# Shaping a minibinder against archaeal ribosomal protein uS3

The starting design is a helical minibinder of 85 residues, lying across a largely helical, arginine-rich surface of uS3, an archaeal protein of the small ribosomal subunit.

Target sequence: MSSIKNILKTKIKKGEIYEYLAEKLKGAGFGGVDIFFTPMGTRVTIYAMRPGRVIGSRGRTIKEITEELEKRFGVENPNVTVAEIEVPELNPHVMAHRIAQALQRGVRHRRVAFWALRRIMDAGARGVEIEISGKLTSARHRTEKFSAGIMPKSGDLALKYVKVGKASVLLKSGVFGVKVKIYPPDAPMPEEVSIKSSEETAQESKAAEGTGSGEGSEGA

Starting design: DFLDFLGIPEEDLSEEENKILDVYFYRILVRSFLARGEKDEEKKKLYEEILKKAEEIIEKYENGDTETFDEDVAELNKLIDEAFQ

Binder helix 2 supplies much of the interface, with F25 and L29 against the target's F114, and E15 and D22 paired with target arginines. Helix 1 covers the target's W115, while helix 4 reaches R110, F114 and the strand around S147. Throughout, residues numbered above 100 belong to the target and the rest to the binder.

Every structure and every gain or loss in binding described here is a computed prediction, unchecked by experiment. Each candidate is built from the working design, the best so far, and compared with it.

## 1. E16->D/F84->L

With E16->D/F84->L, predicted affinity falls. Position 16, in helix 2, has no lasting contact with the target in either form. At the end of helix 4, leucine keeps the backbone hydrogen bond to S147 and the contact with F114, but no longer reaches L117. Y26 also loses its hydrogen bond to R110. Poorer nonpolar coverage is a plausible cause, though the substitutions are not separated. Neither is kept.

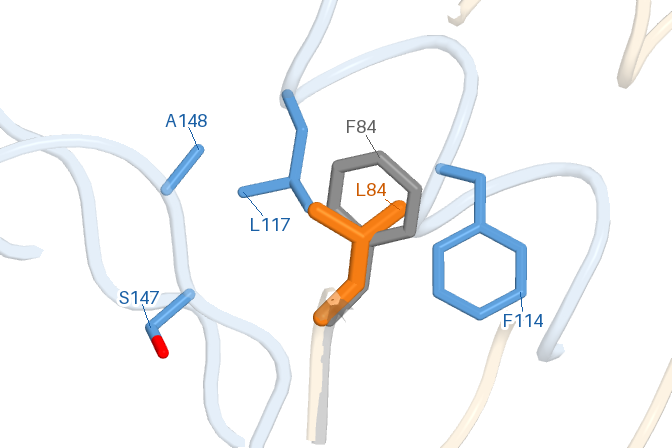
F84->L beside the target's F114, L117, S147 and A148, with the old side chain in gray, the new one in orange and target residues in blue. Here and below, any dashes link polar atoms that lie close in one sampled model; the discussion ignores those that don't recur across predictions.

## 2. P9->Y/D81->W

P9->Y/D81->W is computed to be strongly unfavorable. In the loop after helix 1, tyrosine touches V107 where proline touched G106, and neighboring E10 loses its backbone hydrogen bond to G106. In helix 4, tryptophan lies against R110 and E144 but cannot replace the aspartate's salt bridge to R110. Either a reshaped loop or the missing charge could be responsible, and the pair is dropped.

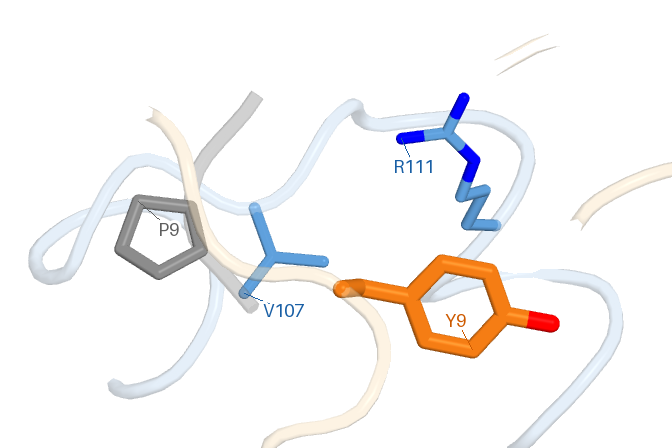
P9->Y near the target's V107 and R111, with the old binder laid onto the new pose.

## 3. E10->K/L21->A

The modelled interface deteriorates sharply with E10->K/L21->A. Loop residue E10 had a salt bridge to R108 and a backbone hydrogen bond to G106, whereas lysine settles on no partner. In helix 2, alanine only grazes R111, which leucine rested against. A positive charge probably suits this arginine-rich patch poorly, but the lost bulk may matter too. The working design stands.

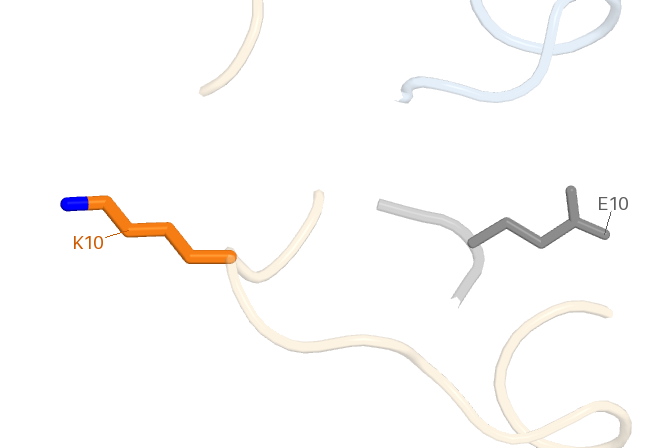
E10->K with the old binder laid onto the new pose and no target residue close enough to draw.

## 4. F84->N

On its own, F84->N underperforms by a wide margin in silico. The prediction can no longer place the binder reliably, so there are no new contacts to read. Phenylalanine had covered F114 and L117, and a small polar amide is presumably a poor replacement on that nonpolar surface. F84 stays.

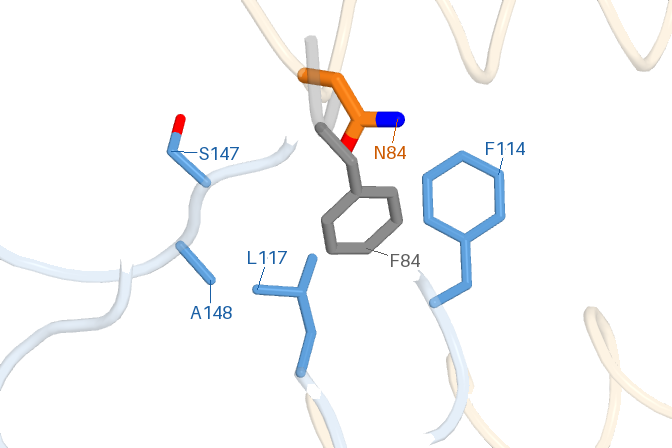
F84->N laid onto the earlier design's pose, beside the target's F114, L117, S147 and A148.

## 5. R36->Y

R36->Y leaves predicted affinity essentially unchanged. This helix 2 arginine touched M121 and hydrogen-bonded to its backbone. Tyrosine lies against M121 and D122 and bonds to the backbones of R118 and D122, while the binder's S32 switches its hydrogen bond from D122 to R118. It looks like an even trade, and R36 is retained.

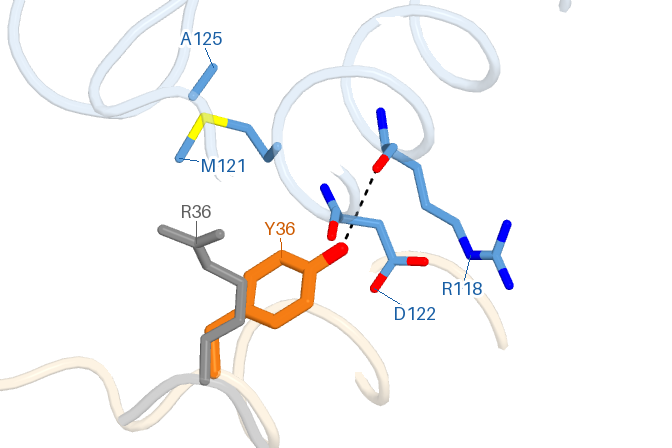
R36->Y among the target's R118, M121, D122 and A125.

## 6. F2->Y/F84->D

Predicted affinity drops steeply for F2->Y/F84->D, and no trustworthy binding arrangement emerges. Tyrosine adds a hydroxyl to a helix 1 ring that rested on W115, while aspartate puts a charge where F84 met F114 and L117. Given candidate 4, position 84 is the likelier culprit, though the tyrosine's effect is unknown. Both are discarded.

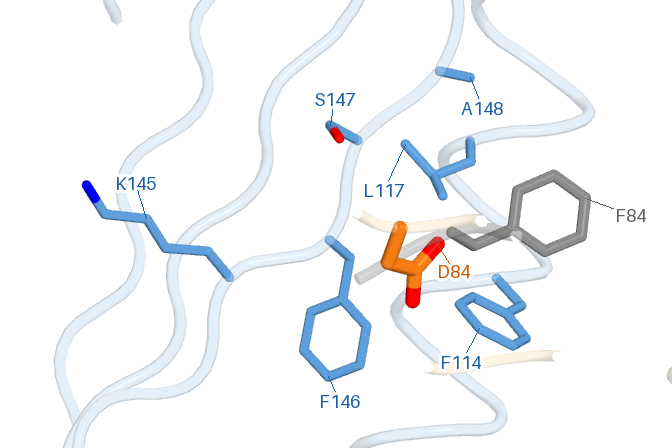
F84->D with the target's F114, L117, K145, F146, S147 and A148.

## 7. D81->E

D81->E is computed to be roughly neutral. Glutamate is one carbon longer than aspartate and forms the same salt bridge from helix 4 to R110. That flexible arginine can apparently meet an acid of either length. With nothing gained, D81 remains.

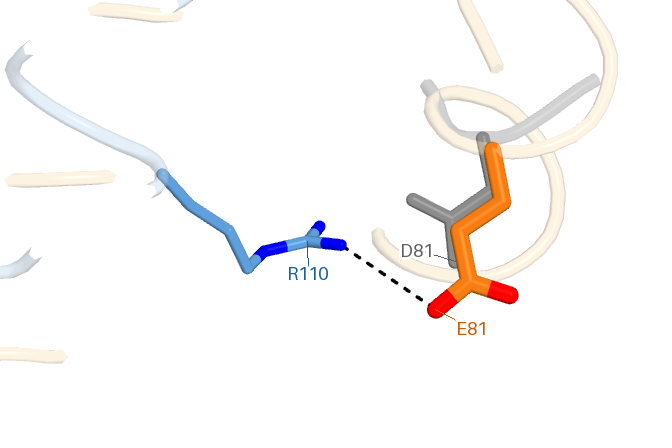
D81->E next to the target's R110.

## 8. G7->L

The modelled interface improves with G7->L. Glycine, in the loop after helix 1, only brushed V107. Leucine nestles against V107, V112 and W115, and its backbone hydrogen-bonds to R105, so it probably fills a nonpolar space that glycine left open.

Nearby contacts rearrange as well. D1 gains a salt bridge to R119, L3 meets R118 and D4 hydrogen-bonds to W115, while L6 withdraws from R111 and W115 and P9 from G106. This candidate becomes the working design.

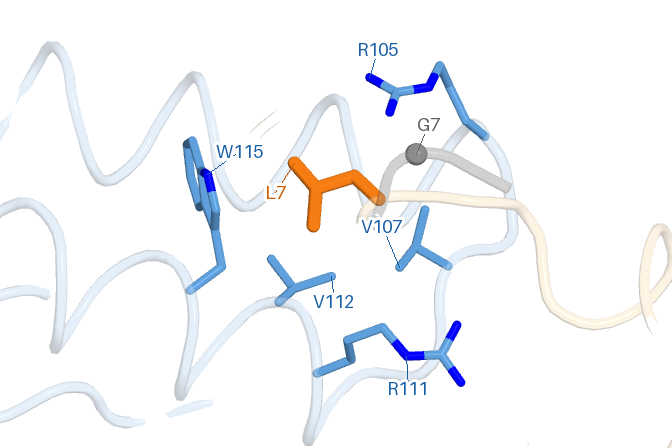
G7->L amid the target's R105, V107, R111, V112 and W115.

## 9. F25->L

Predicted affinity rises with F25->L. In helix 2, phenylalanine touched R111, F114 and W115, and leucine keeps R111 and F114. The binder's L3 now reaches W115 and R119, while N77 loses its hydrogen bond to R110. The smaller side chain may give helix 1 room to settle, although the contacts do not clearly explain the gain. L25 joins L7 in the working design.

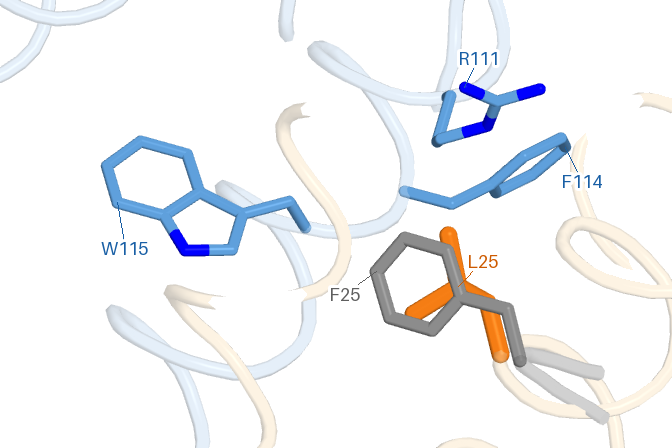
F25->L facing the target's R111, F114 and W115.

## 10. I8->Y/R36->Q

I8->Y/R36->Q underperforms in silico. Loop position 8 hydrogen-bonds to R111 through its backbone with either side chain, but adjacent L7 loses touch with V112. Glutamine at 36 bonds to D122, giving up arginine's contact with M121 and its bonds to the backbones of M121 and A125. The cost could arise at either site, and neither substitution goes forward.

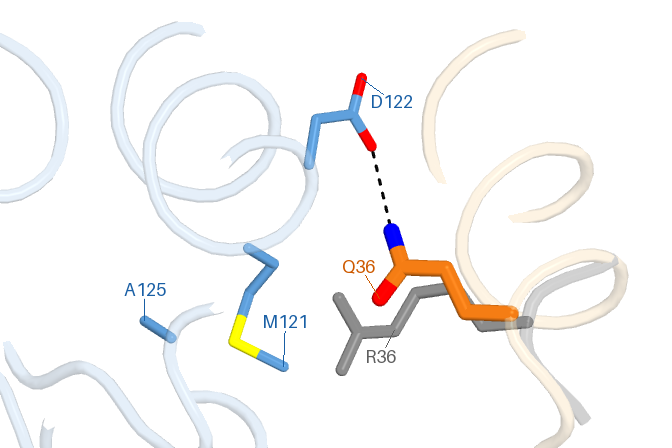
R36->Q near the target's M121, D122 and A125.

## 11. L6->F/F33->M

L6->F/F33->M is computed to be favorable. In helix 1, phenylalanine skims V107 and R111, much as leucine skimmed R111. In helix 2, methionine takes over the ring's contacts with M121 and A148. The clearer differences lie elsewhere: L7 extends to A102, L25 reaches W115, and L3 swaps its packing against W115 for a backbone hydrogen bond. The binder may simply seat better, but neither substitution can be credited alone. Both enter the working design.

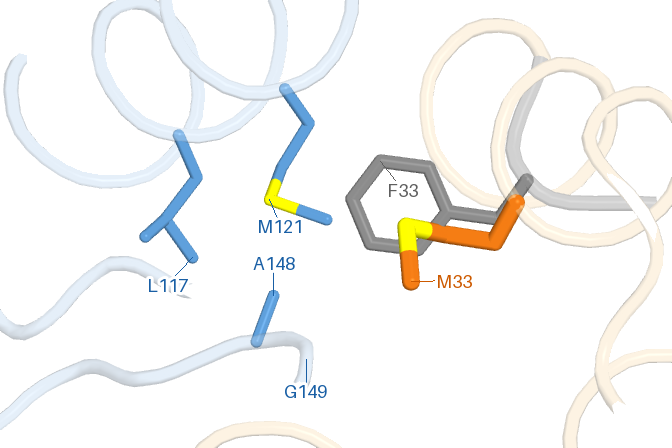
F33->M beside the target's L117, M121, A148 and G149.

## 12. P9->H/L29->Q

With P9->H/L29->Q, the modelled interface deteriorates badly. Histidine touches G106 where proline now touched R105, and the backbone hydrogen bonds from L7 to R105 and from I8 to R111 disappear. In helix 2, glutamine makes only glancing contact where leucine pressed against F114 and R118, and F84 loses L117. A looser loop and a polar group on a nonpolar patch could each contribute. The pair is set aside.

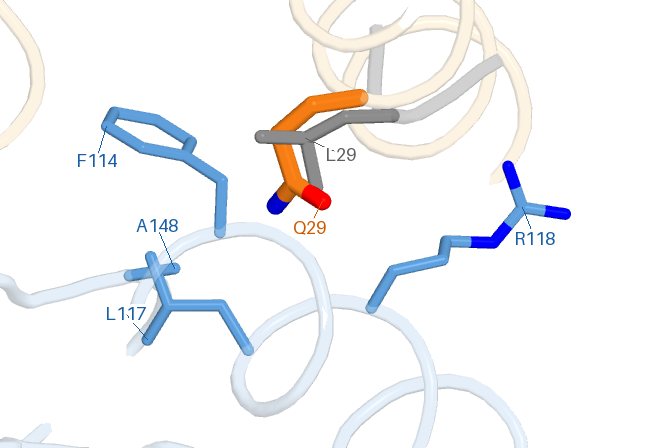
L29->Q with the target's F114, L117, R118 and A148.

## 13. I80->L/F84->V

I80->L/F84->V brings a large fall in predicted affinity. Position 80, in helix 4, still touches F114. Valine at 84, however, leaves F114, L117 and A148 for E144 and F146, and the backbone hydrogen bond to S147 is gone. Valine seems too short to stand in for the ring, though a contribution from L80 cannot be excluded. The working design is unchanged.

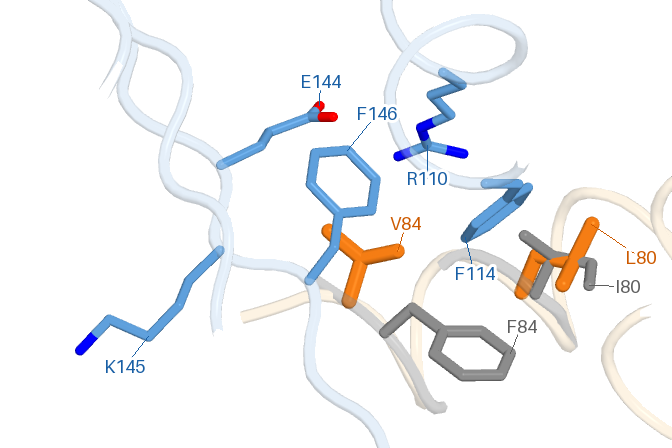
I80->L/F84->V near the target's R110, F114, E144, K145 and F146, with the old binder laid onto the new pose.

## 14. D1->H/R36->Y

D1->H/R36->Y underperforms heavily in silico. At the binder's N-terminus, histidine still touches R119 but forfeits the salt bridge. Tyrosine at 36 stays against M121 and bonds to that residue's backbone instead of A125's. Since R36->Y was neutral in candidate 5, suspicion falls on the lost acid, although that comparison used an earlier working design. Neither is adopted.

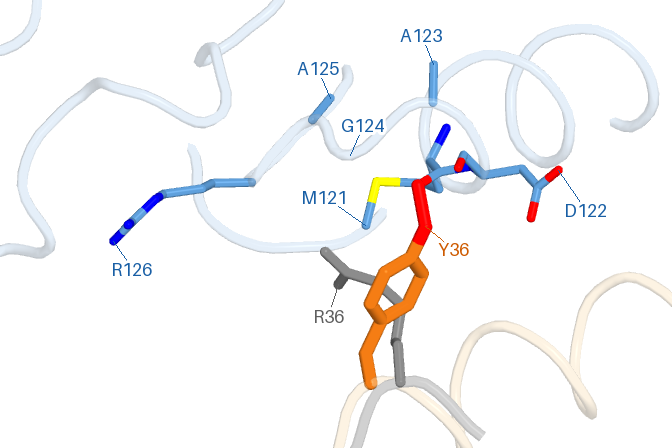
R36->Y alongside the target's M121, D122, A123, G124, A125 and R126.

## 15. L29->A

L29->A is computed to be unfavorable. Alanine hardly reaches F114 and R118, against which leucine sat firmly, and F84 again loses L117. Together with the glutamine in candidate 12, this suggests that position 29 needs bulk as well as nonpolar character. L29 stays.

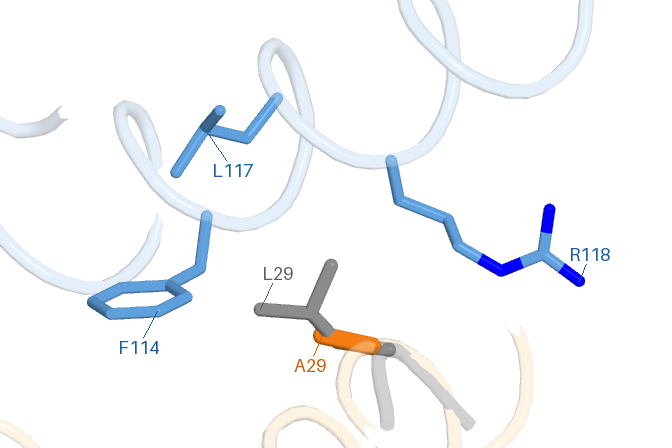
L29->A opposite the target's F114, L117 and R118.

## 16. L3->I

The modelled interface holds about steady with L3->I. In helix 1, isoleucine keeps leucine's contacts with R118 and R119 and rests against W115 instead of hydrogen-bonding to it through the backbone. I28 and S32 lose their interactions with R118, at no evident net cost. Either isomer seems to serve, and L3 is kept.

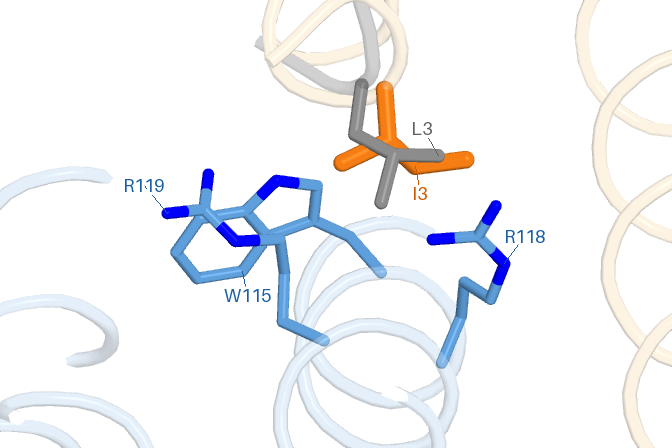
L3->I by the target's W115, R118 and R119.

## 17. F6->S

Predicted affinity falls with F6->S. Phenylalanine made only light contact with V107 and R111, and serine is similarly marginal against R111 and W115, so direct contacts explain little. Neighboring L7 does lose A102, which hints that bulk at position 6 helps hold it in place. F6 is retained.

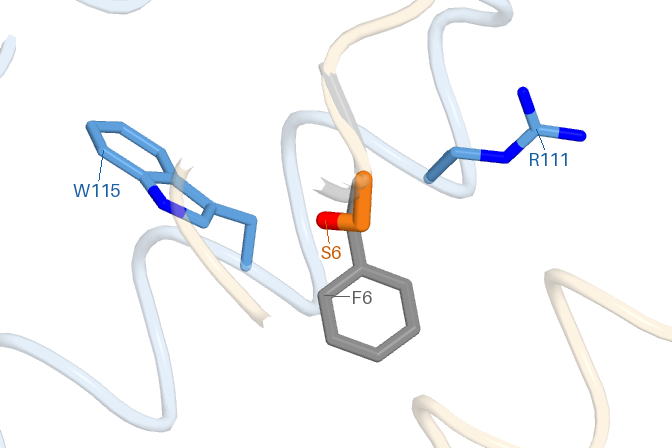
F6->S near the target's R111 and W115.

## 18. F84->I

The modelled interface deteriorates with F84->I. Isoleucine keeps F114 and picks up R110, E144 and F146, but abandons L117, A148 and the backbone hydrogen bond to S147. Farther away, L7 loses A102 and L25 loses W115. The branched side chain is nonpolar but apparently lacks the ring's reach and flat shape. F84 remains.

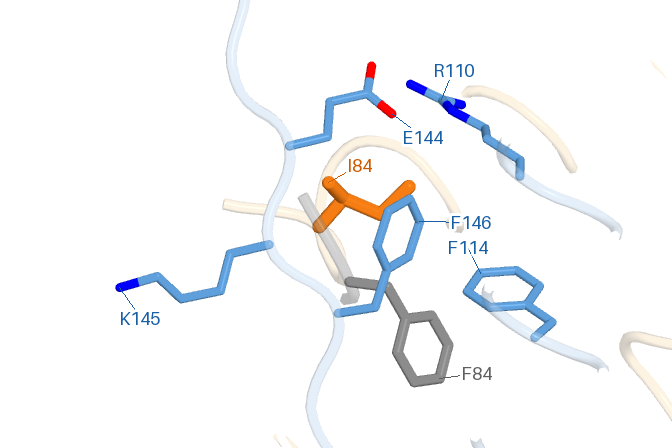
F84->I with the target's R110, F114, E144, K145 and F146, the old binder laid onto the new pose.

## The resulting design

The best design overall is candidate 11, which carries L6->F/G7->L/F25->L/F33->M. It far outperforms the starting design in silico, and its interface is predicted with confidence.

Final sequence: DFLDFFLIPEEDLSEEENKILDVYLYRILVRSMLARGEKDEEKKKLYEEILKKAEEIIEKYENGDTETFDEDVAELNKLIDEAFQ

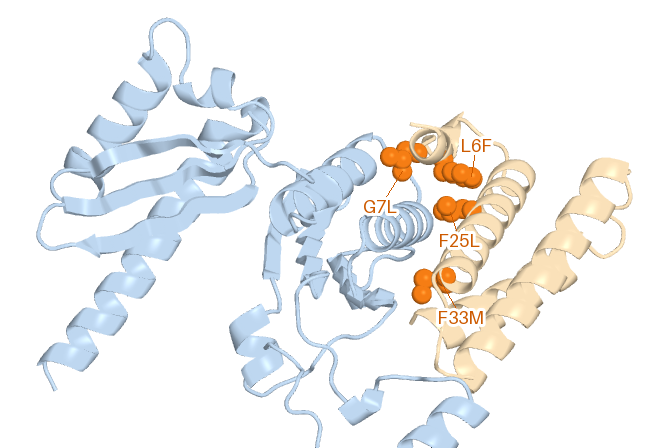
The whole final complex, with the target in pale blue, the binder in pale orange and side chains that differ from the start as orange spheres.

## What this target wants from a binder

The predictions favor close nonpolar packing around the target's F114 and W115. Leucine at binder position 7 covers A102, V107, V112 and W115, while leucines at 25 and 29 join I80 and F84 around F114. Phenylalanine is preferred at 84, where no replacement tried is seen to reach L117. Larger is not always better, since leucine is favored over phenylalanine at 25. F6 and M33 are favored as a pair, with separate support for F6 over serine.

Around this core, the modelled interface pairs acids with target arginines: D1 and D4 with R119, E10 and E15 with R108, D22 with R108 and R111, and D81 with R110. Candidates that remove the acid at 1, 10 or 81, or the proline at 9, all fare much worse in silico, though each also carries another substitution. There is some latitude for isoleucine at 3, glutamate at 81 and, at least in the starting design, tyrosine at 36.

Above all, the predictions favor keeping the ring at 84, avoiding small or polar side chains at 6, 29 and 84, and not leaving position 7 as glycine.